# Substitutions in a minibinder against interleukin-2

The starting design is a 90-residue helical minibinder that lays its third and fourth helices against interleukin-2 from Aotus nigriceps. All structures and binding effects described here are computed, and none is an experimental measurement.

Target sequence: APTSSSTKKTQLQLEHLLLDLQMLLNGINNYKNPKLTRMLTFKFYMPKKATELKHLQCLEEELKPLEEVLNLAQSKNFHLRDTRDIISNINVLVLELKGSETTFTCEYDDDTATIIEFLNGWITFCQSIISTLT

Starting design: MTILEKMKKIAKLMQEVAKAAKDPKRKKELQELADEVTDIDPDPEKELLAQRIAYDQAKDKSKDDPELMKILKKIDKDLKELKEMIKKLR

The predicted pose of the binder on its target:
Amino acid sequence: APTSSSTKKTQLQLEHLLLDLQMLLNGINNYKNPKLTRMLTFKFYMPKKATELKHLQCLEEELKPLEEVLNLAQSKNFHLRDTRDIISNINVLVLELKGSETTFTCEYDDDTATIIEFLNGWITFCQSIISTLT
Amino acid sequence: MTILEKMKKIAKLMQEVAKAAKDPKRKKELQELADEVTDIDPDPEKELLAQRIAYDQAKDKSKDDPELMKILKKIDKDLKELKEMIKKLR
Repeated sequence: APTSSSTKKTQLQLEHLLLDLQMLLNGINNYKNPKLTRMLTFKFYMPKKATELKHLQCLEEELKPLEEVLNLAQSKNFHLRDTRDIISNINVLVLELKGSETTFTCEYDDDTATIIEFLNGWITFCQSIISTLT
Repeated sequence: MTILEKMKKIAKLMQEVAKAAKDPKRKKELQELADEVTDIDPDPEKELLAQRIAYDQAKDKSKDDPELMKILKKIDKDLKELKEMIKKLR
């Protein structure tokens, strides 16, 4: 059975993930460049169900598209200087949090999401799980 | 079916969407999108991203046309299968 120490580690990891996702979202919201339109046209897959930690597999699978979209949006005027580092941190946290279930297959919703909807969706996921741990 | 065969099938279906379009302006736009994925990138993750971009833009231009959306739904299914196949490559 999980211990109080294990639950606290999971909660801390989720809080770090939440902060990293929020950093990306805040950077995008402050971005005033016309090239934002191109970034917003890419559509991300969202899981049909995201209610437990193993569903973070679905976020992990979209991290390469996320990195590429943000790299395409980067310019001298883009406010996120270290998006690669932030995405790398997200990847580490997601791998630790989702666990080692190698047979899990993500079931993606037919409706896709803009980058803003994508980030907000996973922020909401983190907040929801944290709420159940506290 | 191999990853290369799946990517080629998706590229062929993109050409079919353009061929099925009746409006000349839409047909031209869809043909340009299909052409973007005709030459398959040897990196399957890069090709998947390129095909997703082309699909998303084609869907946006075609959402009021049920005939085009029928073909696009096949592409959507194949893209999700391709994503899973690439995940298993490692």

On binder helix 3, L49, R52 and I53 gather around target F42, and R52 also forms a salt bridge with target E62. On helix 4, K80, K83 and K87 face target Y45 and the acidic residues around it. Each step modifies the baseline, meaning the best design so far.

## Step 1: L49->H

Binder L49 rests against target F42, P65 and E68. Histidine here is predicted to impair binding severely. No reliable bound arrangement emerges, perhaps because the polar imidazole ring fits this partly nonpolar patch poorly.

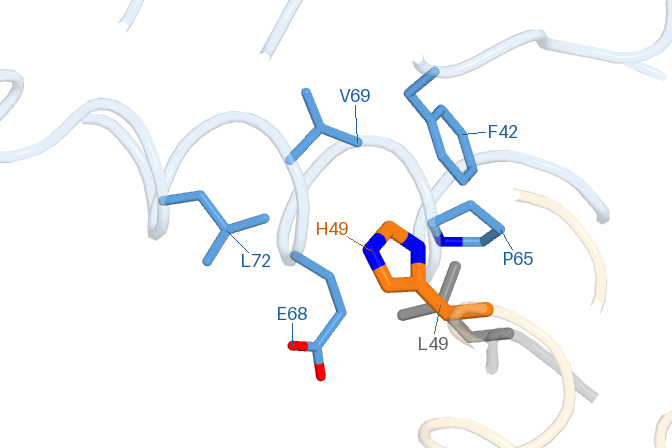
L49->H near target F42, P65 and E68, with the old side chain gray, the new one orange and target residues blue. Throughout, dashed lines are the polar contacts of just the one model drawn; a bond that most other predictions lack is treated as absent in the text.

## Step 2: K80->Y/K87->H

Binder K80 touches target Y45, hydrogen-bonds to the D109 backbone and pairs with D110. Binder K87 pairs with target E61 and bonds to the F104 backbone. The calculation strongly disfavors the variant and cannot place it with confidence. Removing two positive charges from an acidic surface may be responsible.

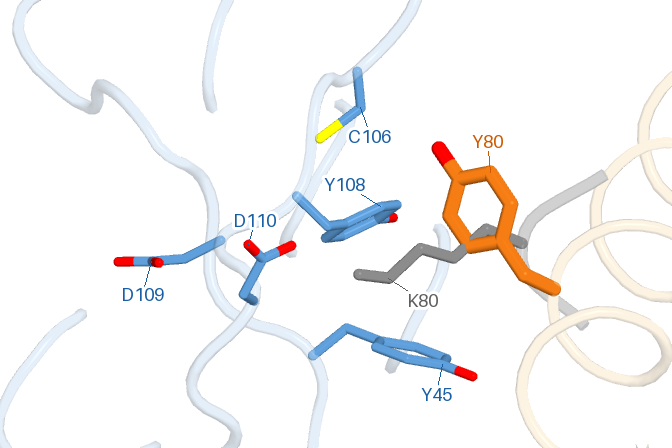
K80->Y beside target Y45, D109 and D110.

## Step 3: M14->F/I53->M

Binder M14, on helix 1, has no stable target contact, while I53 touches target F42. The pair is predicted to be tolerated without gain, so the baseline stays. F14 remains out of contact, and M53 keeps the F42 contact, suggesting that either hydrophobic chain serves. Elsewhere, binder K80 loses its bonds to target D109 and D110.

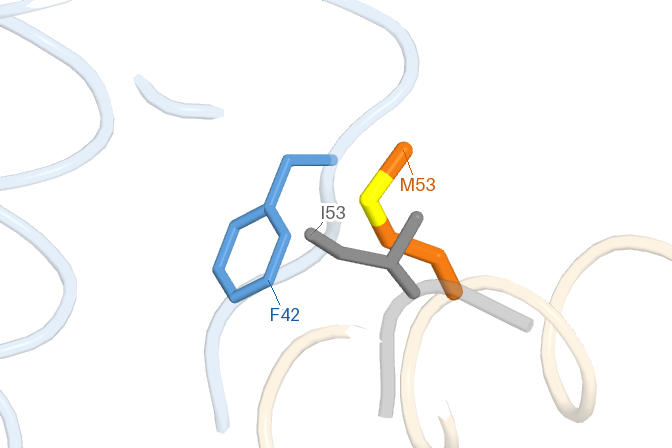
I53->M beside target F42.

## Step 4: K87->T

Binder K87 engages target E61 and the F104 backbone. Threonine leaves predicted binding about the same and is not adopted. It touches E61 but makes neither of lysine's polar bonds. New links may compensate, from binder D56 to target K43 and from binder R90 to the target E61 backbone.

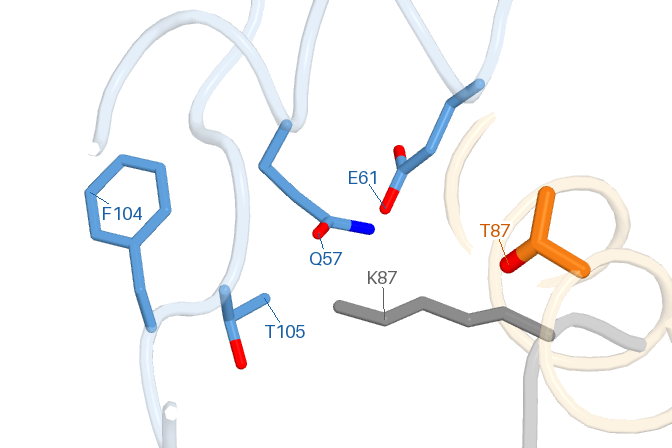
K87->T near target E61 and F104.

## Step 5: D56->K/K59->R/K87->H

Binder D56 lies against target K43, K59 grazes target D110, and K87 pairs with target E61. The variant is predicted to bind far more weakly, and its position is uncertain. Repulsion between the new K56 and target K43 is plausible, though not tested alone.

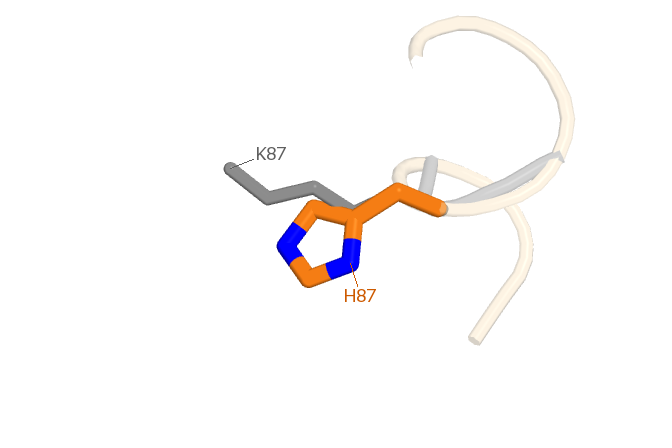
K87->H, with the old binder overlaid on the new pose.

## Step 6: R52->F/D56->Q/K80->H

Binder R52 contacts target F42, Y45, E62 and the K43 backbone. D56 touches target K43, and K80 reaches target Y45, D109 and D110. Replacing all three is predicted to be highly damaging, leaving no well-defined complex. Phenylalanine cannot supply arginine's salt bridge or hydrogen bond, which probably contributes.

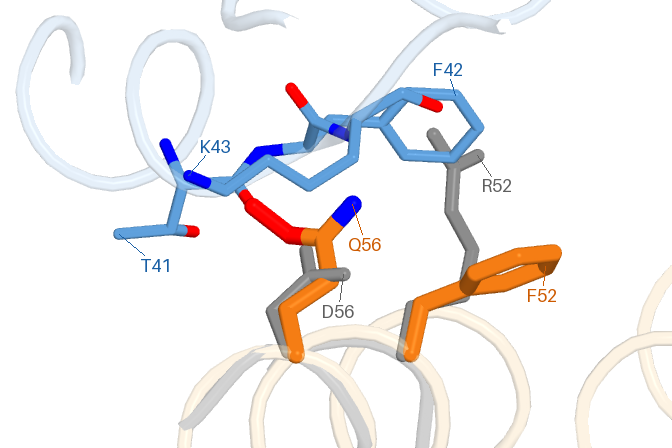
R52->F/D56->Q near target T41, F42 and K43, with the old binder overlaid.

## Step 7: K80->R

Binder K80 lies on target Y45, bonding to the D109 backbone and the D110 side chain. Arginine is predicted to improve binding greatly and enters the baseline. It keeps the Y45 contact and hydrogen-bonds to the backbones of both D109 and D110, giving up the salt bridge. Its broad guanidinium group, with several hydrogen-bond donors, likely suits this loop better than a single amine. Binder D76 also no longer sits near the like-charged target D110.

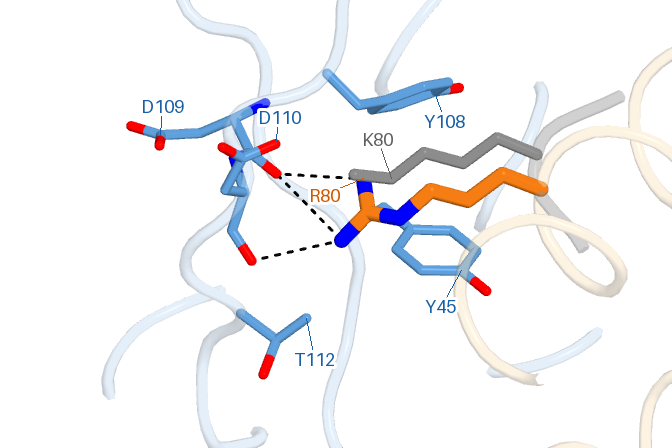
K80->R beside target Y45, D109 and D110.

## Step 8: E47->Q/R52->Q

Binder E47 makes no lasting contact, whereas R52 spans target F42, K43, Y45 and E62. Much weaker binding is predicted, with no dependable placement. Glutamine is shorter than arginine and neutral, so the missing charge opposite E62 is a likely cause.

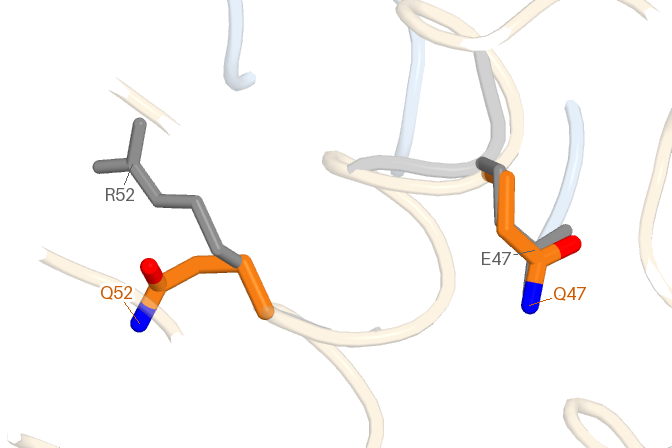
E47->Q/R52->Q, with the old binder overlaid on the new pose.

## Step 9: A20->N/R52->E/M69->N

Of these binder residues, only R52 steadily engages the target, including its acidic E62. The combination is strongly disfavored by the calculation, and the binding mode is unresolved. Glutamate could repel E62, and the asparagines might also destabilize helices 1 and 4.

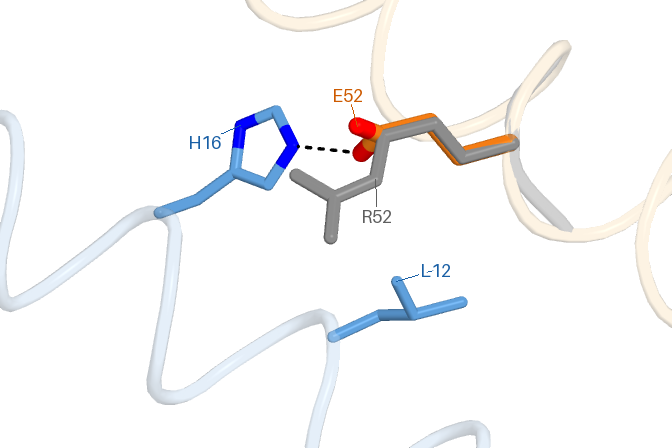
R52->E near target L12 and H16, with the old binder overlaid.

## Step 10: K59->V/K83->F

Binder K59 has no persistent contact in this baseline. K83 touches target Y45 and Y108, bonds to the E61 backbone and pairs with E62. The variant is predicted to bind more tightly, and both substitutions carry forward. F83 lies against all four target residues without the polar bonds, while V59 makes no stable contact. Aromatic packing against the two tyrosines may outweigh the lost salt bridge, although neither substitution is isolated.

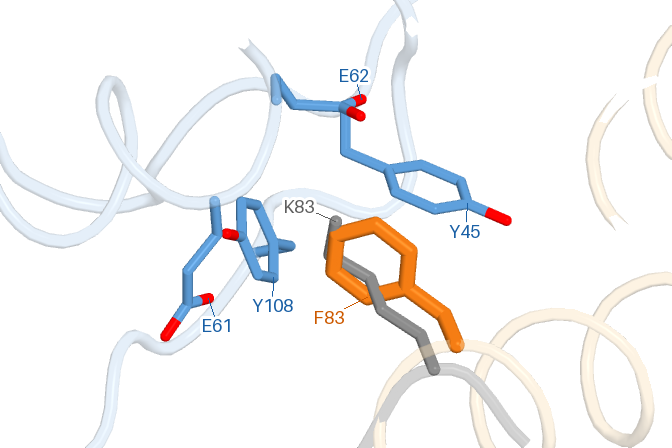
K83->F among target Y45, E61, E62 and Y108.

## Step 11: L49->T

Binder L49 now touches target F42 and E68. Threonine is predicted to impair binding and is set aside. It retains only the E68 contact, apparently falling short of F42 in this setting.

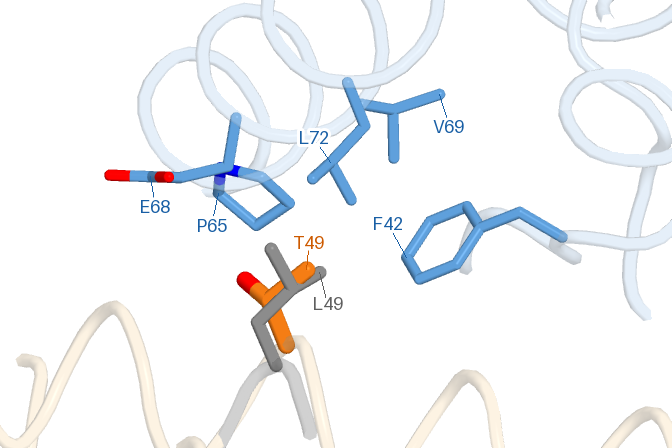
L49->T near target F42, P65 and E68.

## Step 12: R52->I/I53->F/E84->W

Binder R52 and I53 share target F42, R52 also pairs with target E62, and E84 sits near the like-charged target E61. The set is predicted to be very damaging and yields no trustworthy complex. Losing arginine's polar bonds may explain this, as may crowding by the two new rings.

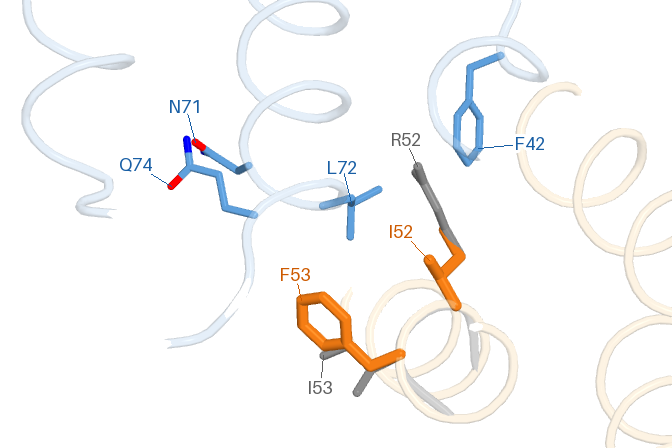
R52->I/I53->F near target F42 and L72, with the old binder overlaid.

## Step 13: L49->Y/D56->Y/K87->Y

Binder L49 touches target F42 and E68, D56 bonds to the target K43 backbone, and K87 pairs with target E61. Three tyrosines are predicted to be tolerated, with no net benefit, and the baseline holds. Y49 additionally reaches target P65 and V69, Y56 adds target T41 and F42, and Y87 touches E61 without a salt bridge. The contacts do not explain why broader packing brings no gain.

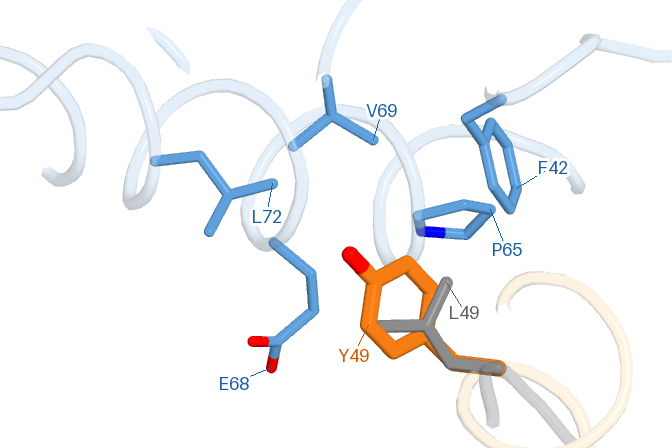
L49->Y near target F42, P65, E68 and V69.

## Step 14: T38->S/E45->D

Binder T38 is a loop residue without a stable target contact, and E45 leans on target K64. The calculation slightly disfavors this pair. S38 stays out of contact and D45 only brushes K64, plausibly because aspartate is one carbon shorter.

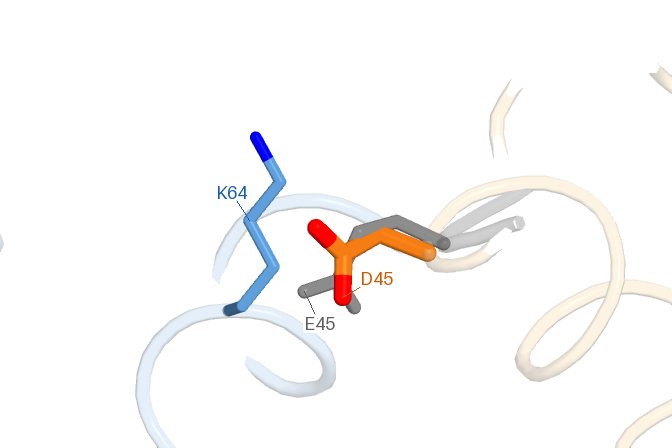
E45->D beside target K64.

## Step 15: L49->T/I53->M/I86->V

Binder L49 and I53 both touch target F42, while I86 on helix 4 has no regular target partner. The variant is predicted to bind much more weakly. The binder sits differently, with none of the new residues in steady contact. Weakened packing around F42, or within the binder at position 86, could underlie the shift.

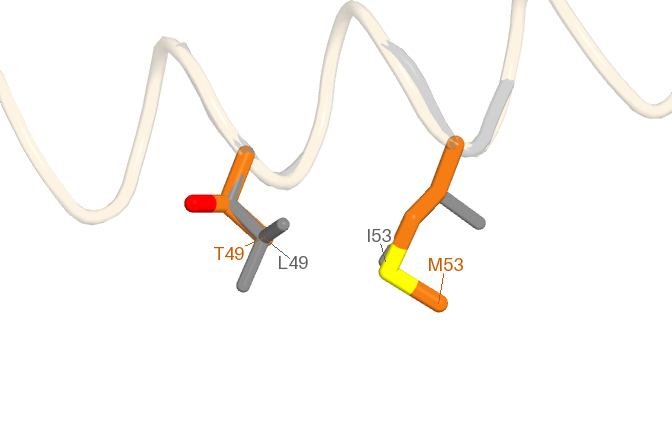
L49->T/I53->M, with the old binder overlaid on the new pose.

## Step 16: L49->T/I53->M/D56->G

Binder L49 and I53, which cover target F42, change here together with D56, which contacts target K43. This combination is predicted to be advantageous and becomes the baseline. T49 touches target F42 and E68, M53 spans target F42 and V69, and G56 only skims target T41 and K43. Binder Q57 now meets T41, while binder V59 touches K43 and D60 forms a salt bridge with it.

Removing the side chain at 56 may let helix 3 settle differently against the target. The contrast with steps 11 and 15 suggests that the effect of T49 depends on the substitutions accompanying it.

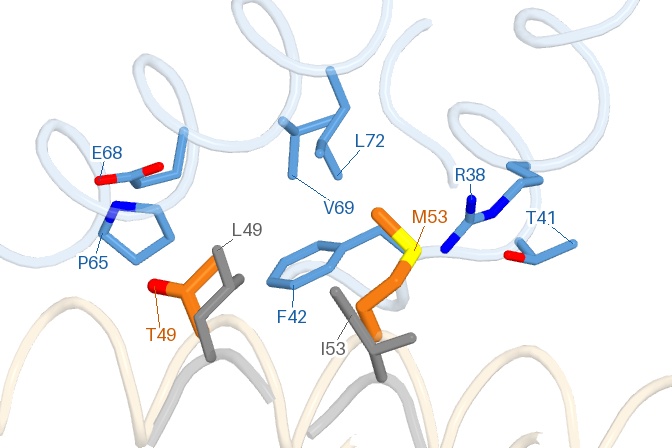
L49->T/I53->M near target F42, E68 and V69.

## Step 17: R52->E/M53->V

Binder R52 still links target F42, K43, Y45 and E62, and M53 covers target F42 and V69. The pair is predicted to impair binding sharply, with no credible docked arrangement. Charge reversal opposite E62 is again a likely factor, and valine has less reach than methionine.

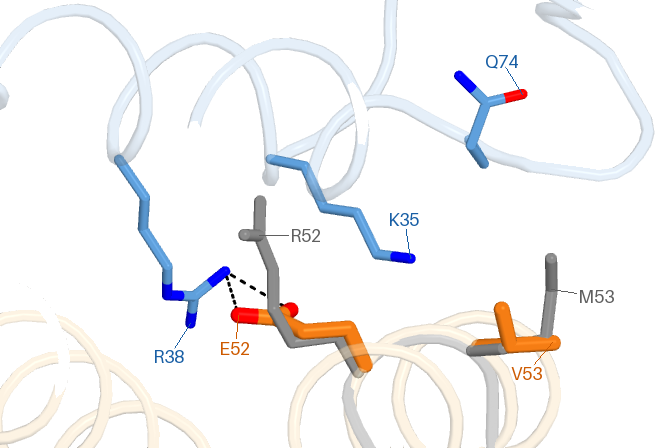
R52->E/M53->V near target K35, R38 and Q74, with the old binder overlaid.

## Step 18: M53->I/L79->V/F83->H

Binder M53 touches target F42 and V69, L79 grazes target Y45, and F83 contacts target Y45, E61, E62 and Y108. The calculation strongly disfavors the variant. I53 exchanges target V69 for L72, V79 still grazes Y45, and H83 keeps only the tyrosines. The salt bridge from binder D60 to target K43 also disappears, so losses on both helices may add up.

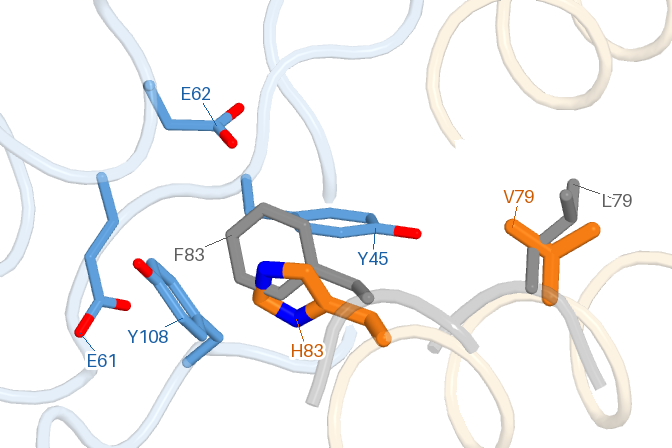
L79->V/F83->H near target Y45, E61, E62 and Y108.

## L49->T/I53->M/D56->G/K59->V/K80->R/K83->F

The best design overall combines steps 7, 10 and 16. It is predicted to bind far more tightly than the start, through a confidently modelled interface.

Final design: MTILEKMKKIAKLMQEVAKAAKDPKRKKELQELADEVTDIDPDPEKELTAQRMAYGQAVDKSKDDPELMKILKKIDKDLRELFEMIKKLR

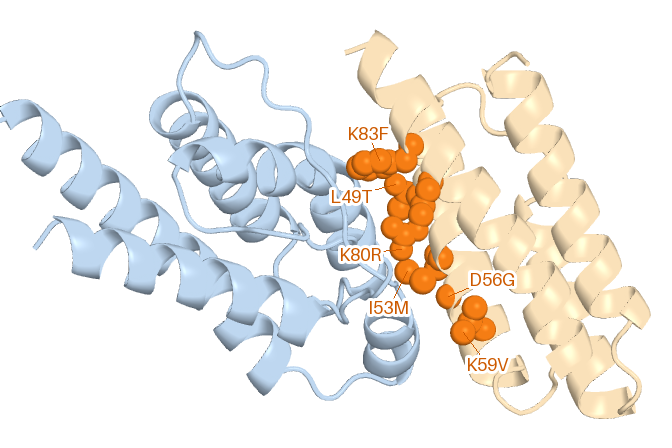
The final complex, with the target pale blue, the binder pale orange and side chains that differ from the start as orange spheres.

The predictions favor an interface carried by binder positions 52, 80 and 83, all touching target Y45. Arginine at 52 joins packing on target F42 to a salt bridge with E62, and arginine at 80 bonds to the target backbone at D109 and D110. Phenylalanine at 83, favored alongside V59, lies against target Y45, E61, E62 and Y108.

Around target F42, the calculations favor a hydrophobic chain at binder position 53 and a residue at 49 that keeps hold of the ring. Leucine and tyrosine do so, whereas threonine does so only with M53 and G56 among the variants tried. Position 87 is more permissive and can give up its salt bridge.

The predictions argue most consistently against replacing binder R52, since every variant lacking it fares much worse, although each carries other substitutions too. They also argue against histidine at 49 and, less directly, against histidine or tyrosine at 80, histidine at 83, and lysine at 56 beside target K43.